The starting design is a nanobody directed at a bacterial DUF6922 domain-containing protein.

Target: MLNNFRTLFWDIDTKKFRPKKFPKYTIERLLEFGDLTSLKWLEKTFSKHKIYNIAKKSRALSKKSKIFAKVRYGH

Starting nanobody: QVQLQESGGGLVQPGGSLRLSCAASGFTVSDYLMRWYRQAPGEEREFVAFIAALLGTTNYADSVKGRFTISRDNGKNTLYLQMNSLKPEDTAVYFCVAERFGSPDSWGQGTQVTVSS

Modelled complex:
Amino acid sequence: MLNNFRTLFWDIDTKKFRPKKFPKYTIERLLEFGDLTSLKWLEKTFSKHKIYNIAKKSRALSKKSKIFAKVRYGH
Amino acid sequence: QVQLQESGGGLVQPGGSLRLSCAASGFTVSDYLMRWYRQAPGEEREFVAFIAALLGTTNYADSVKGRFTISRDNGKNTLYLQMNSLKPEDTAVYFCVAERFGSPDSWGQGTQVTVSS
């Protein structure tokens, strides 16, 4: 579990990071930088509604990531 | 079996350019978070750049931003690092790294870049 998230968050020190404890940061990071496997994990961990609401309001996500989230979750 | 082979390193004068290549086999580079790291003698490994698997979003260490460009060619299954305006401080062994969520990292053997007069 820890190895999974250290790999995706290499550009910051994530040794003490607990992904489920920080849903907004986790959702934003995986939408921006994730692979298909990490997105499947994200969707099992958080509802698609929560993912979309966080993505919609995010100031940290790129325009490309916001469009991706709208297409994938904006139903 | 995942394998990574770096090439393109060498000796270059300050202000010069090099393009590093990382040929991948056993996987598709666009399925992985691809990274470049570097390590100078006696120093810890330093993050240089990554390109995200799904959306291809790039990110750079502040020390190389504006000078280095990470890219990939999915048709050749190859990762690149274009290094411009090279400085002596960029001297290091450069490593290609393939990372996927839930899997151990895969590292290349490294390619030496030396920036010196």

Residues are numbered sequentially along each chain, not by an antibody scheme. The nanobody's CDR2 lies against target Glu32 through Asp35 and reaches Lys64, Ser65 and Phe68. In CDR3, Phe101 nestles among target Asn4, Phe5, Thr37, Ser38 and Trp41, while Glu99 joins CDR1's Arg35 at target Thr7. All structures and outcomes here are model predictions, untested by experiment. Every swap is made in the nanobody, on the best design so far, called the incumbent.

Problem: What does Phe50→Ala + Ala52→Ser + Ser103→Thr do?

Solution: It is expected to hurt, so the starting design stays. Phe50 and Ala52 in CDR2 both rest on target Phe33, while Ser103 only grazes target Asn4. The variant cannot be placed reliably; losing nonpolar cover for Phe33 is one possible cause.

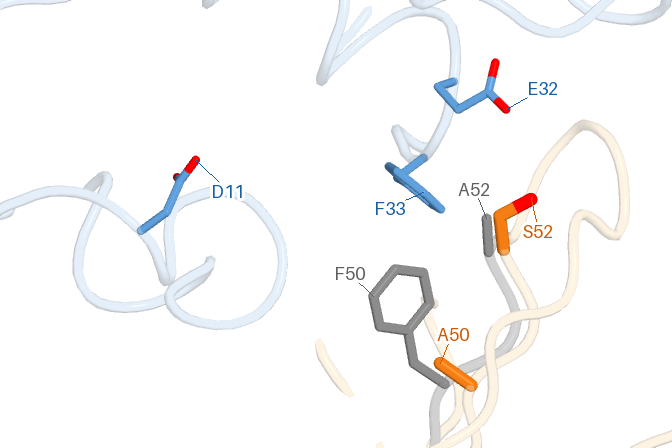
Ala52→Ser and Phe50→Ala near target Asp11, Glu32 and Phe33, with old side chains gray, new ones orange and target residues blue. The close-ups each come from a single predicted structure, whose polar contacts are dashed; the text goes by what most predictions agree on, which may be fewer bonds.

Problem: How does Thr57→Asn + Asn59→Val fare in CDR2?

Solution: The pair is predicted to be beneficial and is carried forward. Asn57 keeps threonine's hydrogen bond to the target's Glu32 backbone and adds one to Ser65. Val59 brings a nonpolar surface to target Phe33, where asparagine had no steady contact. Either gain may outweigh Leu55 no longer packing against target Lys64.

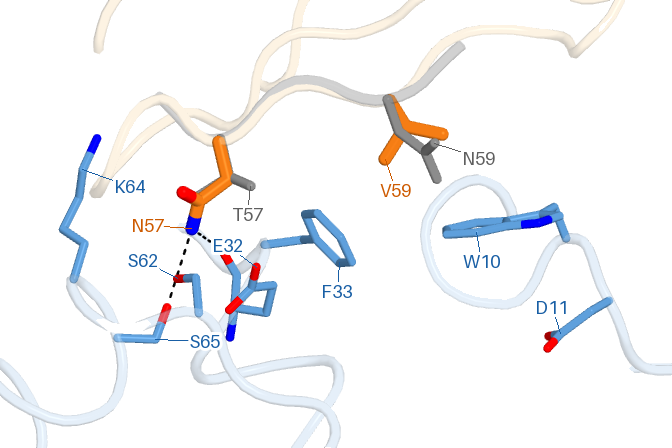
Thr57→Asn and Asn59→Val with target Glu32, Phe33 and Ser65.

Problem: What follows from Leu33→Thr in CDR1?

Solution: This swap is expected to enhance affinity and joins the incumbent. Leucine lies against target Phe5, Thr7 and Leu8, whereas threonine merely brushes target Phe33. The smaller side chain may let its neighbors settle: nanobody Arg35 gains a hydrogen bond to Thr7's backbone, Glu99 packs against Thr7, and Leu54 meets target Asp35.

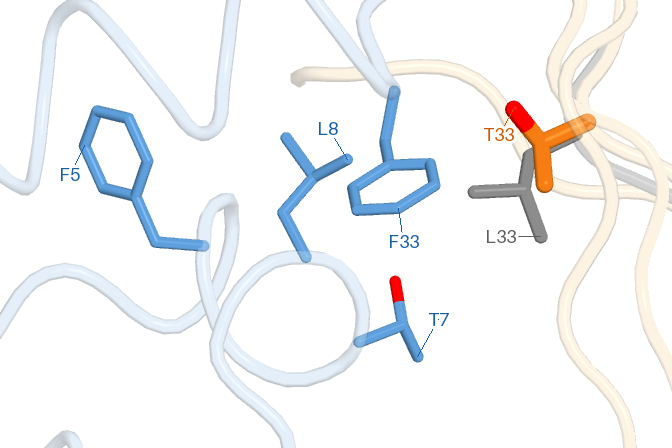
Leu33→Thr beside target Phe5, Thr7, Leu8 and Phe33.

Problem: What about Phe101→Leu in CDR3?

Solution: It is expected to reduce affinity sharply and is dropped. Leucine still touches target Asn4, Phe5 and Thr37, but loses Ser38, Trp41 and the main-chain hydrogen bond to Asp35. Nanobody Arg35's bond to Thr7 also goes. This pocket seems to need the reach of a flat aromatic ring.

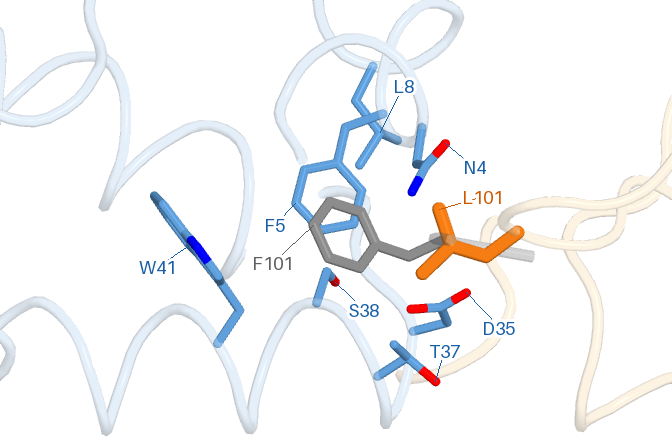
Phe101→Leu among target Asn4, Phe5, Thr37, Ser38 and Trp41.

Problem: How does Arg35→Lys + Leu54→His + Glu99→Asn compare?

Solution: The trio is predicted to be helpful and becomes the incumbent. Lys35 hydrogen-bonds to target Thr7 itself, where arginine reached its backbone. Asn99 still packs there but lacks glutamate's hydrogen bond. His54 keeps target Asp35 while giving up Leu39, Phe68 and the backbone bond to Gly34. Nanobody Thr33 and Phe50 now also meet Thr7, so a closer fit there may offset the losses.

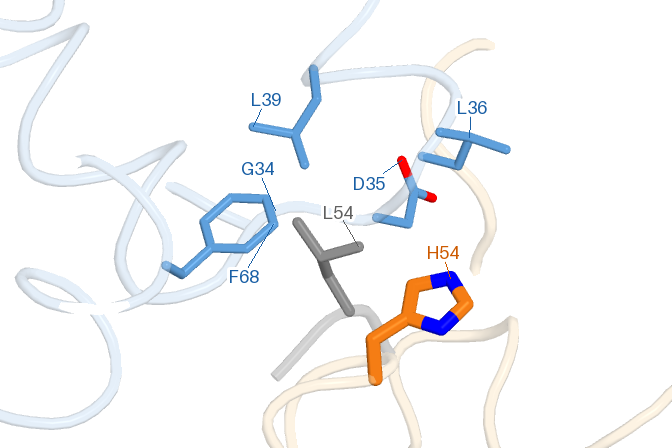
Leu54→His near target Gly34, Asp35, Leu39 and Phe68.

Problem: What is the effect of Ala52→Ser + Phe101→Arg?

Solution: The variant is predicted to be strongly deleterious and is discarded, with no dependable binding pose. Arginine puts a flexible, charged chain where a ring met target Phe5 and Trp41, a plausible mismatch, though serine beside target Phe33 may contribute.

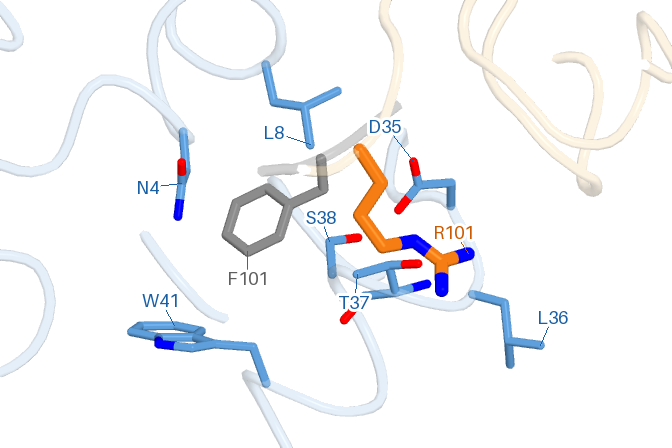
Phe101→Arg, laid onto the earlier design's pose, near target Asp35, Ser38 and Trp41.

Problem: Where does Ala52→Phe + Pro104→His lead?

Solution: It is expected to help, and both swaps are kept. Alanine reaches only target Phe33, but Phe52 spans the hydrophobic patch of Leu8, Trp10 and Phe33, apparently taking over from nanobody Phe50 at Leu8 and Phe33. In CDR3, His104 meets target Leu2, where proline had no steady partner, and Asn99 gains a hydrogen bond to target Thr7. The credit cannot be divided.

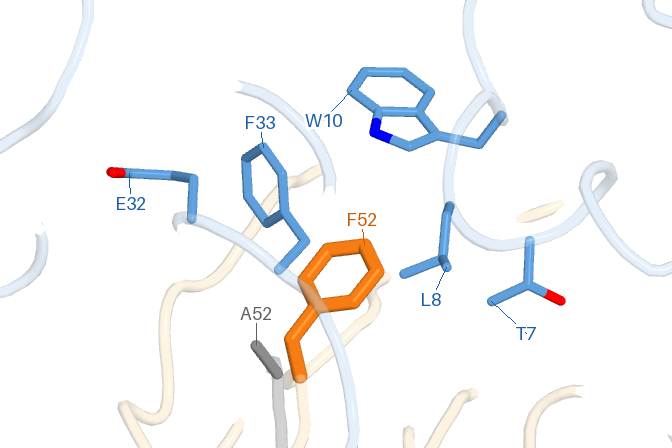
Ala52→Phe with target Leu8, Trp10 and Phe33.

Problem: What happens with Lys35→Arg?

Solution: It is expected to hurt badly, so lysine stays. Lysine packs and hydrogen-bonds against target Thr7, which arginine now hardly reaches, and new CDR2 contacts with target Leu36 and Phe33 do not compensate. Arginine bonded here in an earlier design, so its bulkier tip may simply suit the present surroundings less well.

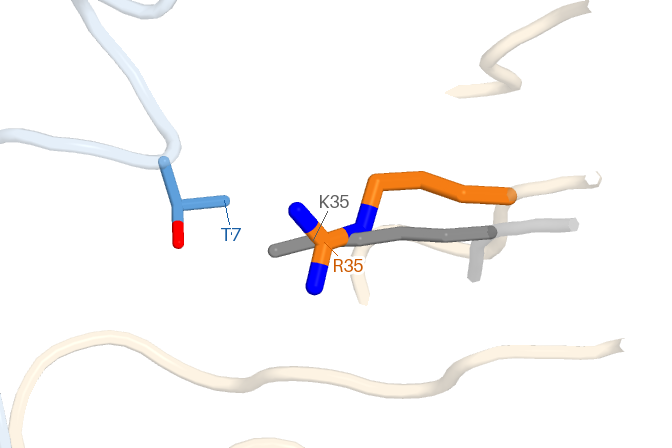
Lys35→Arg beside target Thr7.

Problem: How does Leu55→Pro + His104→Val perform?

Solution: The pair is predicted to be very harmful and is set aside. Pro55 packs against target Glu32, Lys64, Ser65 and Phe68 but loses leucine's main-chain hydrogen bond to Lys64, and Val104 lets go of target Leu2. Neighboring CDR2 residues gain hydrogen bonds, so contacts alone hardly explain so large a drop.

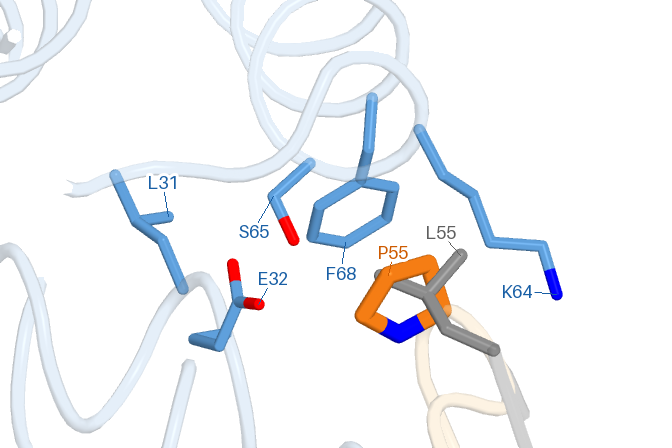
Leu55→Pro near target Glu32, Lys64, Ser65 and Phe68.

Problem: What comes of Phe52→Met + His54→Ser + Leu55→Arg?

Solution: This variant is expected to reduce affinity greatly and is not kept. Its position on the target is uncertain. It removes the ring on target Trp10, shrinks the side chain at Asp35 and brings positive charge near Lys64, any of which could matter.

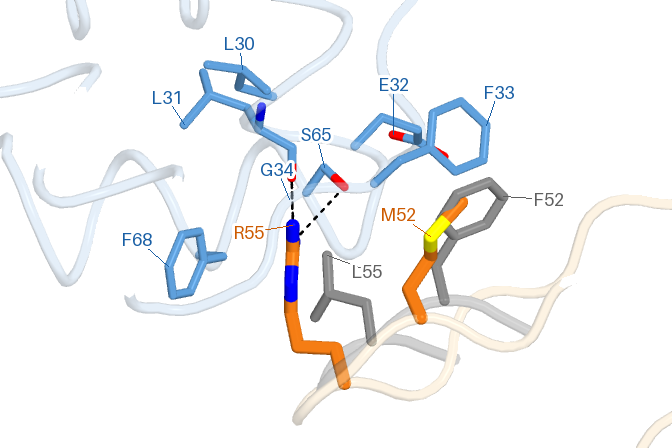
Leu55→Arg and Phe52→Met near target Glu32, Phe33, Ser65 and Phe68.

Problem: What about Lys35→Asp + Phe50→Leu + Leu55→Phe?

Solution: It is predicted to be highly deleterious, and the incumbent stands. No trustworthy pose emerges. Aspartate is shorter than lysine and opposite in charge, so it may miss target Thr7, but Phe50's ring on target Trp10 and Leu55's contact with Ser65 change too.

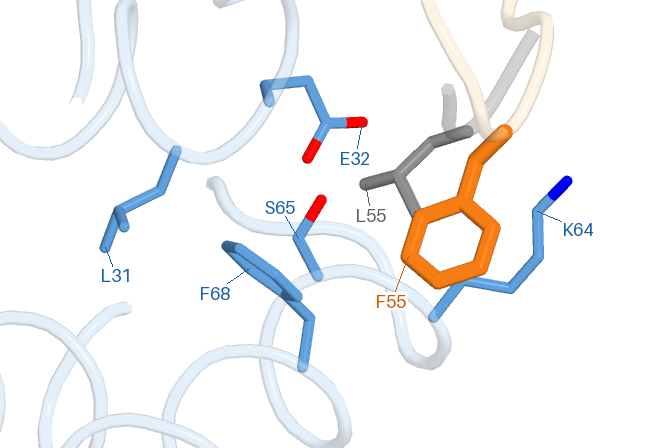
Leu55→Phe, laid onto the earlier design's pose, near target Lys64, Ser65 and Phe68.

Problem: How does Thr33→Leu + Leu55→Arg + Asn57→Arg fare?

Solution: These swaps are expected to hurt severely and are dropped. The model cannot settle on a placement. Leucine reverses an earlier gain near target Thr7, while the arginines may crowd CDR2 and disturb its hydrogen bonds to target Lys64 and Glu32.

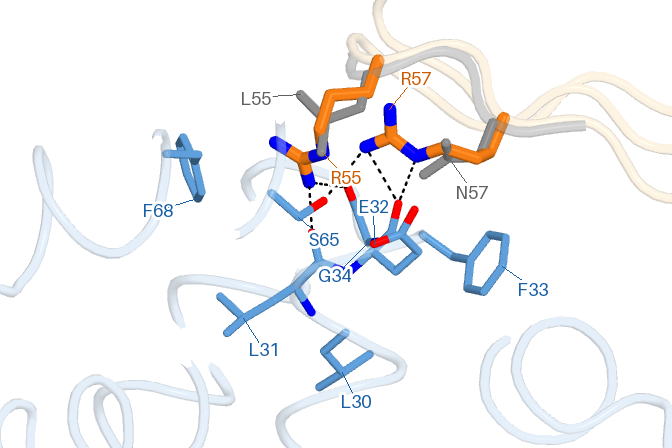
Leu55→Arg and Asn57→Arg near target Glu32, Phe33 and Ser65.

Problem: What does Leu55→Thr + Gly102→Leu do?

Solution: It is predicted to be very harmful, leaving the incumbent unchanged and yielding no reliable pose. Threonine shortens the side chain facing target Ser65. Gly102 only skims target Leu2 and Asn4, but glycine's flexibility may help seat neighboring Phe101.

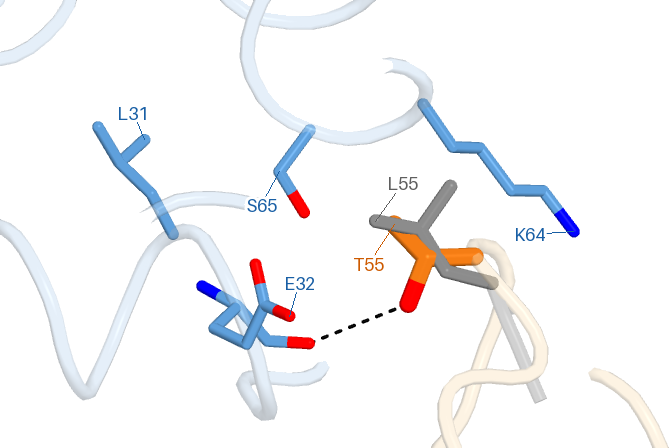
Leu55→Thr near target Glu32, Lys64 and Ser65.

Problem: What results from Phe50→Trp + Leu55→Trp + Gly102→Val?

Solution: Affinity is expected to fall steeply, and nothing is retained. Every swap adds bulk, beside target Trp10, Ser65 and Asn4 respectively. Crowding is plausible, but without a credible pose it cannot be located.

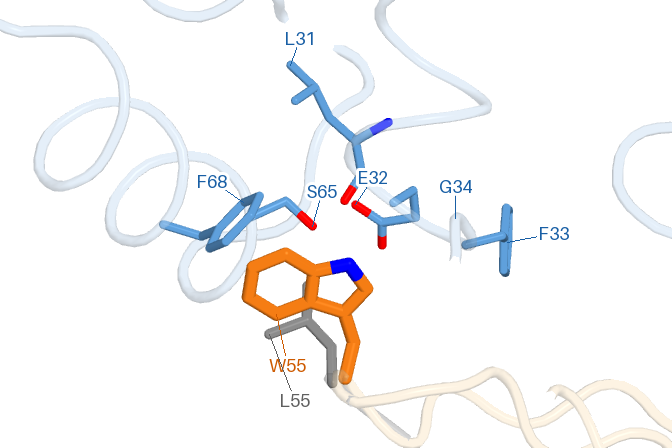
Leu55→Trp, laid onto the earlier design's pose, near target Glu32, Ser65 and Phe68.

Problem: How does Phe52→Tyr compare?

Solution: It is expected to reduce affinity, so phenylalanine remains. Tyrosine keeps target Leu8, Trp10 and Phe33 and even hydrogen-bonds to Thr7's backbone. The contacts do not explain the loss; perhaps burying the hydroxyl costs more than its bond returns.

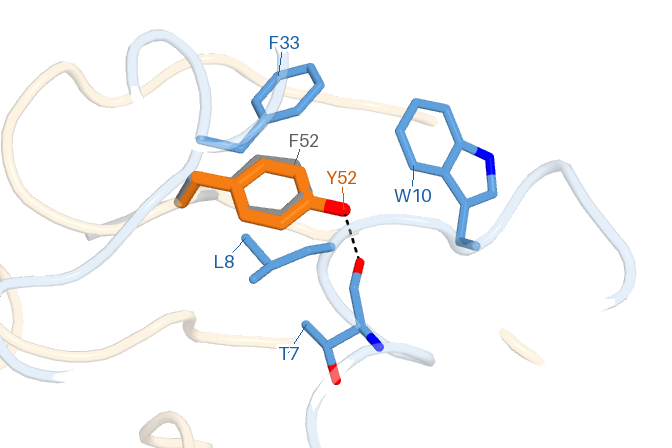
Phe52→Tyr among target Thr7, Leu8, Trp10 and Phe33.

Problem: What is the effect of Phe52→Asn + Val59→Asn?

Solution: The pair is predicted to be strongly deleterious and is discarded. Asn52 hydrogen-bonds to the target backbone at Glu32 and Gly34 but abandons Leu8 and Trp10, and Asn59 only grazes Trp10, where valine packed. Contacts with target Thr7 and Leu2 also thin out. Polar bonds seem a poor substitute for covering this hydrophobic patch.

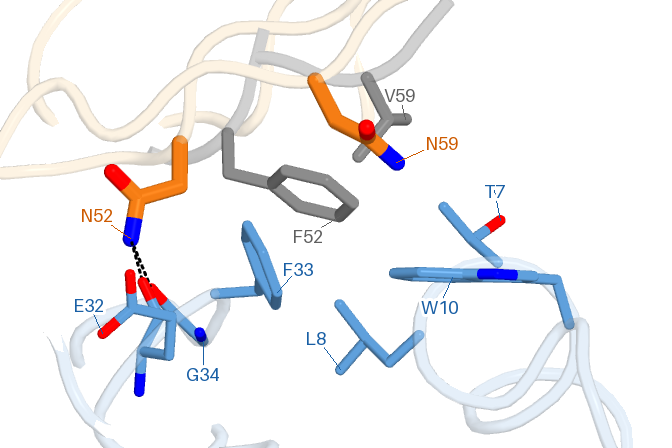
Phe52→Asn and Val59→Asn near target Leu8, Trp10, Glu32 and Gly34.

Problem: What follows from Phe52→Thr + His104→Val?

Solution: It is expected to hurt considerably, and the incumbent holds. Thr52 retains target Phe33 but falls short of Leu8 and Trp10, while Val104 loses Leu2. Nanobody Phe50 and Val59 pick up Phe33, apparently without making up the difference.

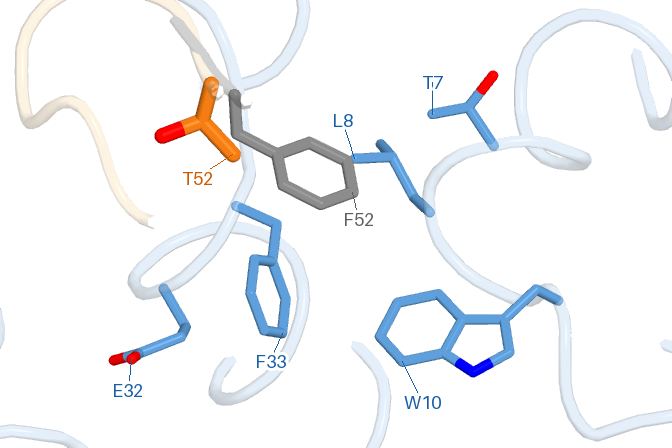
Phe52→Thr with target Leu8, Trp10 and Phe33.

Problem: What happens with Leu55→His?

Solution: It is predicted to be neutral, and leucine stays. Histidine trades the main-chain bond to target Lys64 for hydrogen bonds to Ser65 and Leu31's backbone, and packs against Glu32, Lys64 and Phe68. The exchange seems to balance, so leucine itself is not essential.

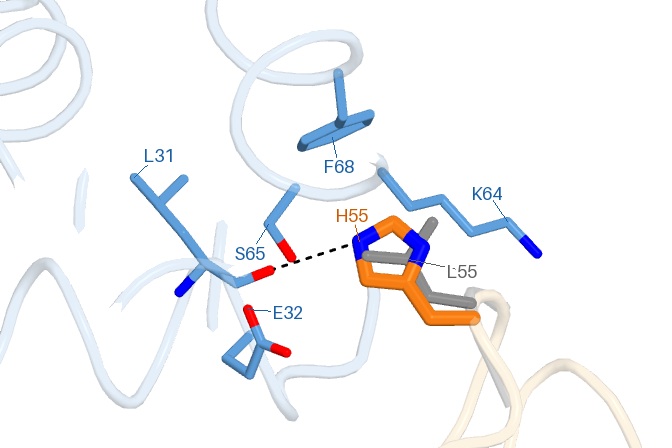
Leu55→His near target Leu31, Glu32, Lys64, Ser65 and Phe68.

The best design carries Leu33→Thr + Arg35→Lys + Ala52→Phe + Leu54→His + Thr57→Asn + Asn59→Val + Glu99→Asn + Pro104→His. Its interface is modelled with confidence, and it is predicted to bind far better than the start.

Final nanobody: QVQLQESGGGLVQPGGSLRLSCAASGFTVSDYTMKWYRQAPGEEREFVAFIFAHLGNTVYADSVKGRFTISRDNGKNTLYLQMNSLKPEDTAVYFCVANRFGSHDSWGQGTQVTVSS

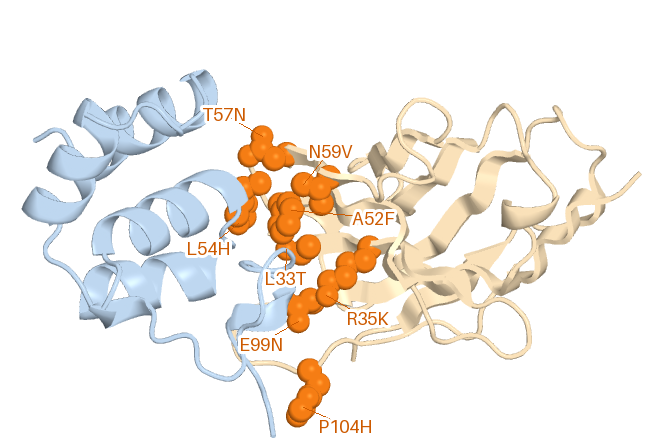
The whole final complex, with the target pale blue, the nanobody pale orange and side chains that differ from the start as orange spheres.

Against this target, the predictions favor two aromatic anchors: nanobody Phe101 in the pocket by target Phe5 and Trp41, and Phe52 across target Leu8, Trp10 and Phe33, supported by nonpolar Phe50 and Val59. Around target Thr7 they favor a small Thr33, with Lys35 and Asn99 supplying hydrogen bonds. Asn57 bonding to target Glu32, His54 at Asp35 and His104 at Leu2 complete the interface, though each arrived with other swaps. Position 55 accepts leucine or histidine.

The predictions argue against leucine at 101 or 33, arginine at 35 in the final setting, and tyrosine at 52. Smaller polar residues at 52, other replacements at 55 and bulk at Gly102 also look unfavorable, but were tried only in combination. Extra hydrogen bonds are not expected to repay lost hydrophobic cover.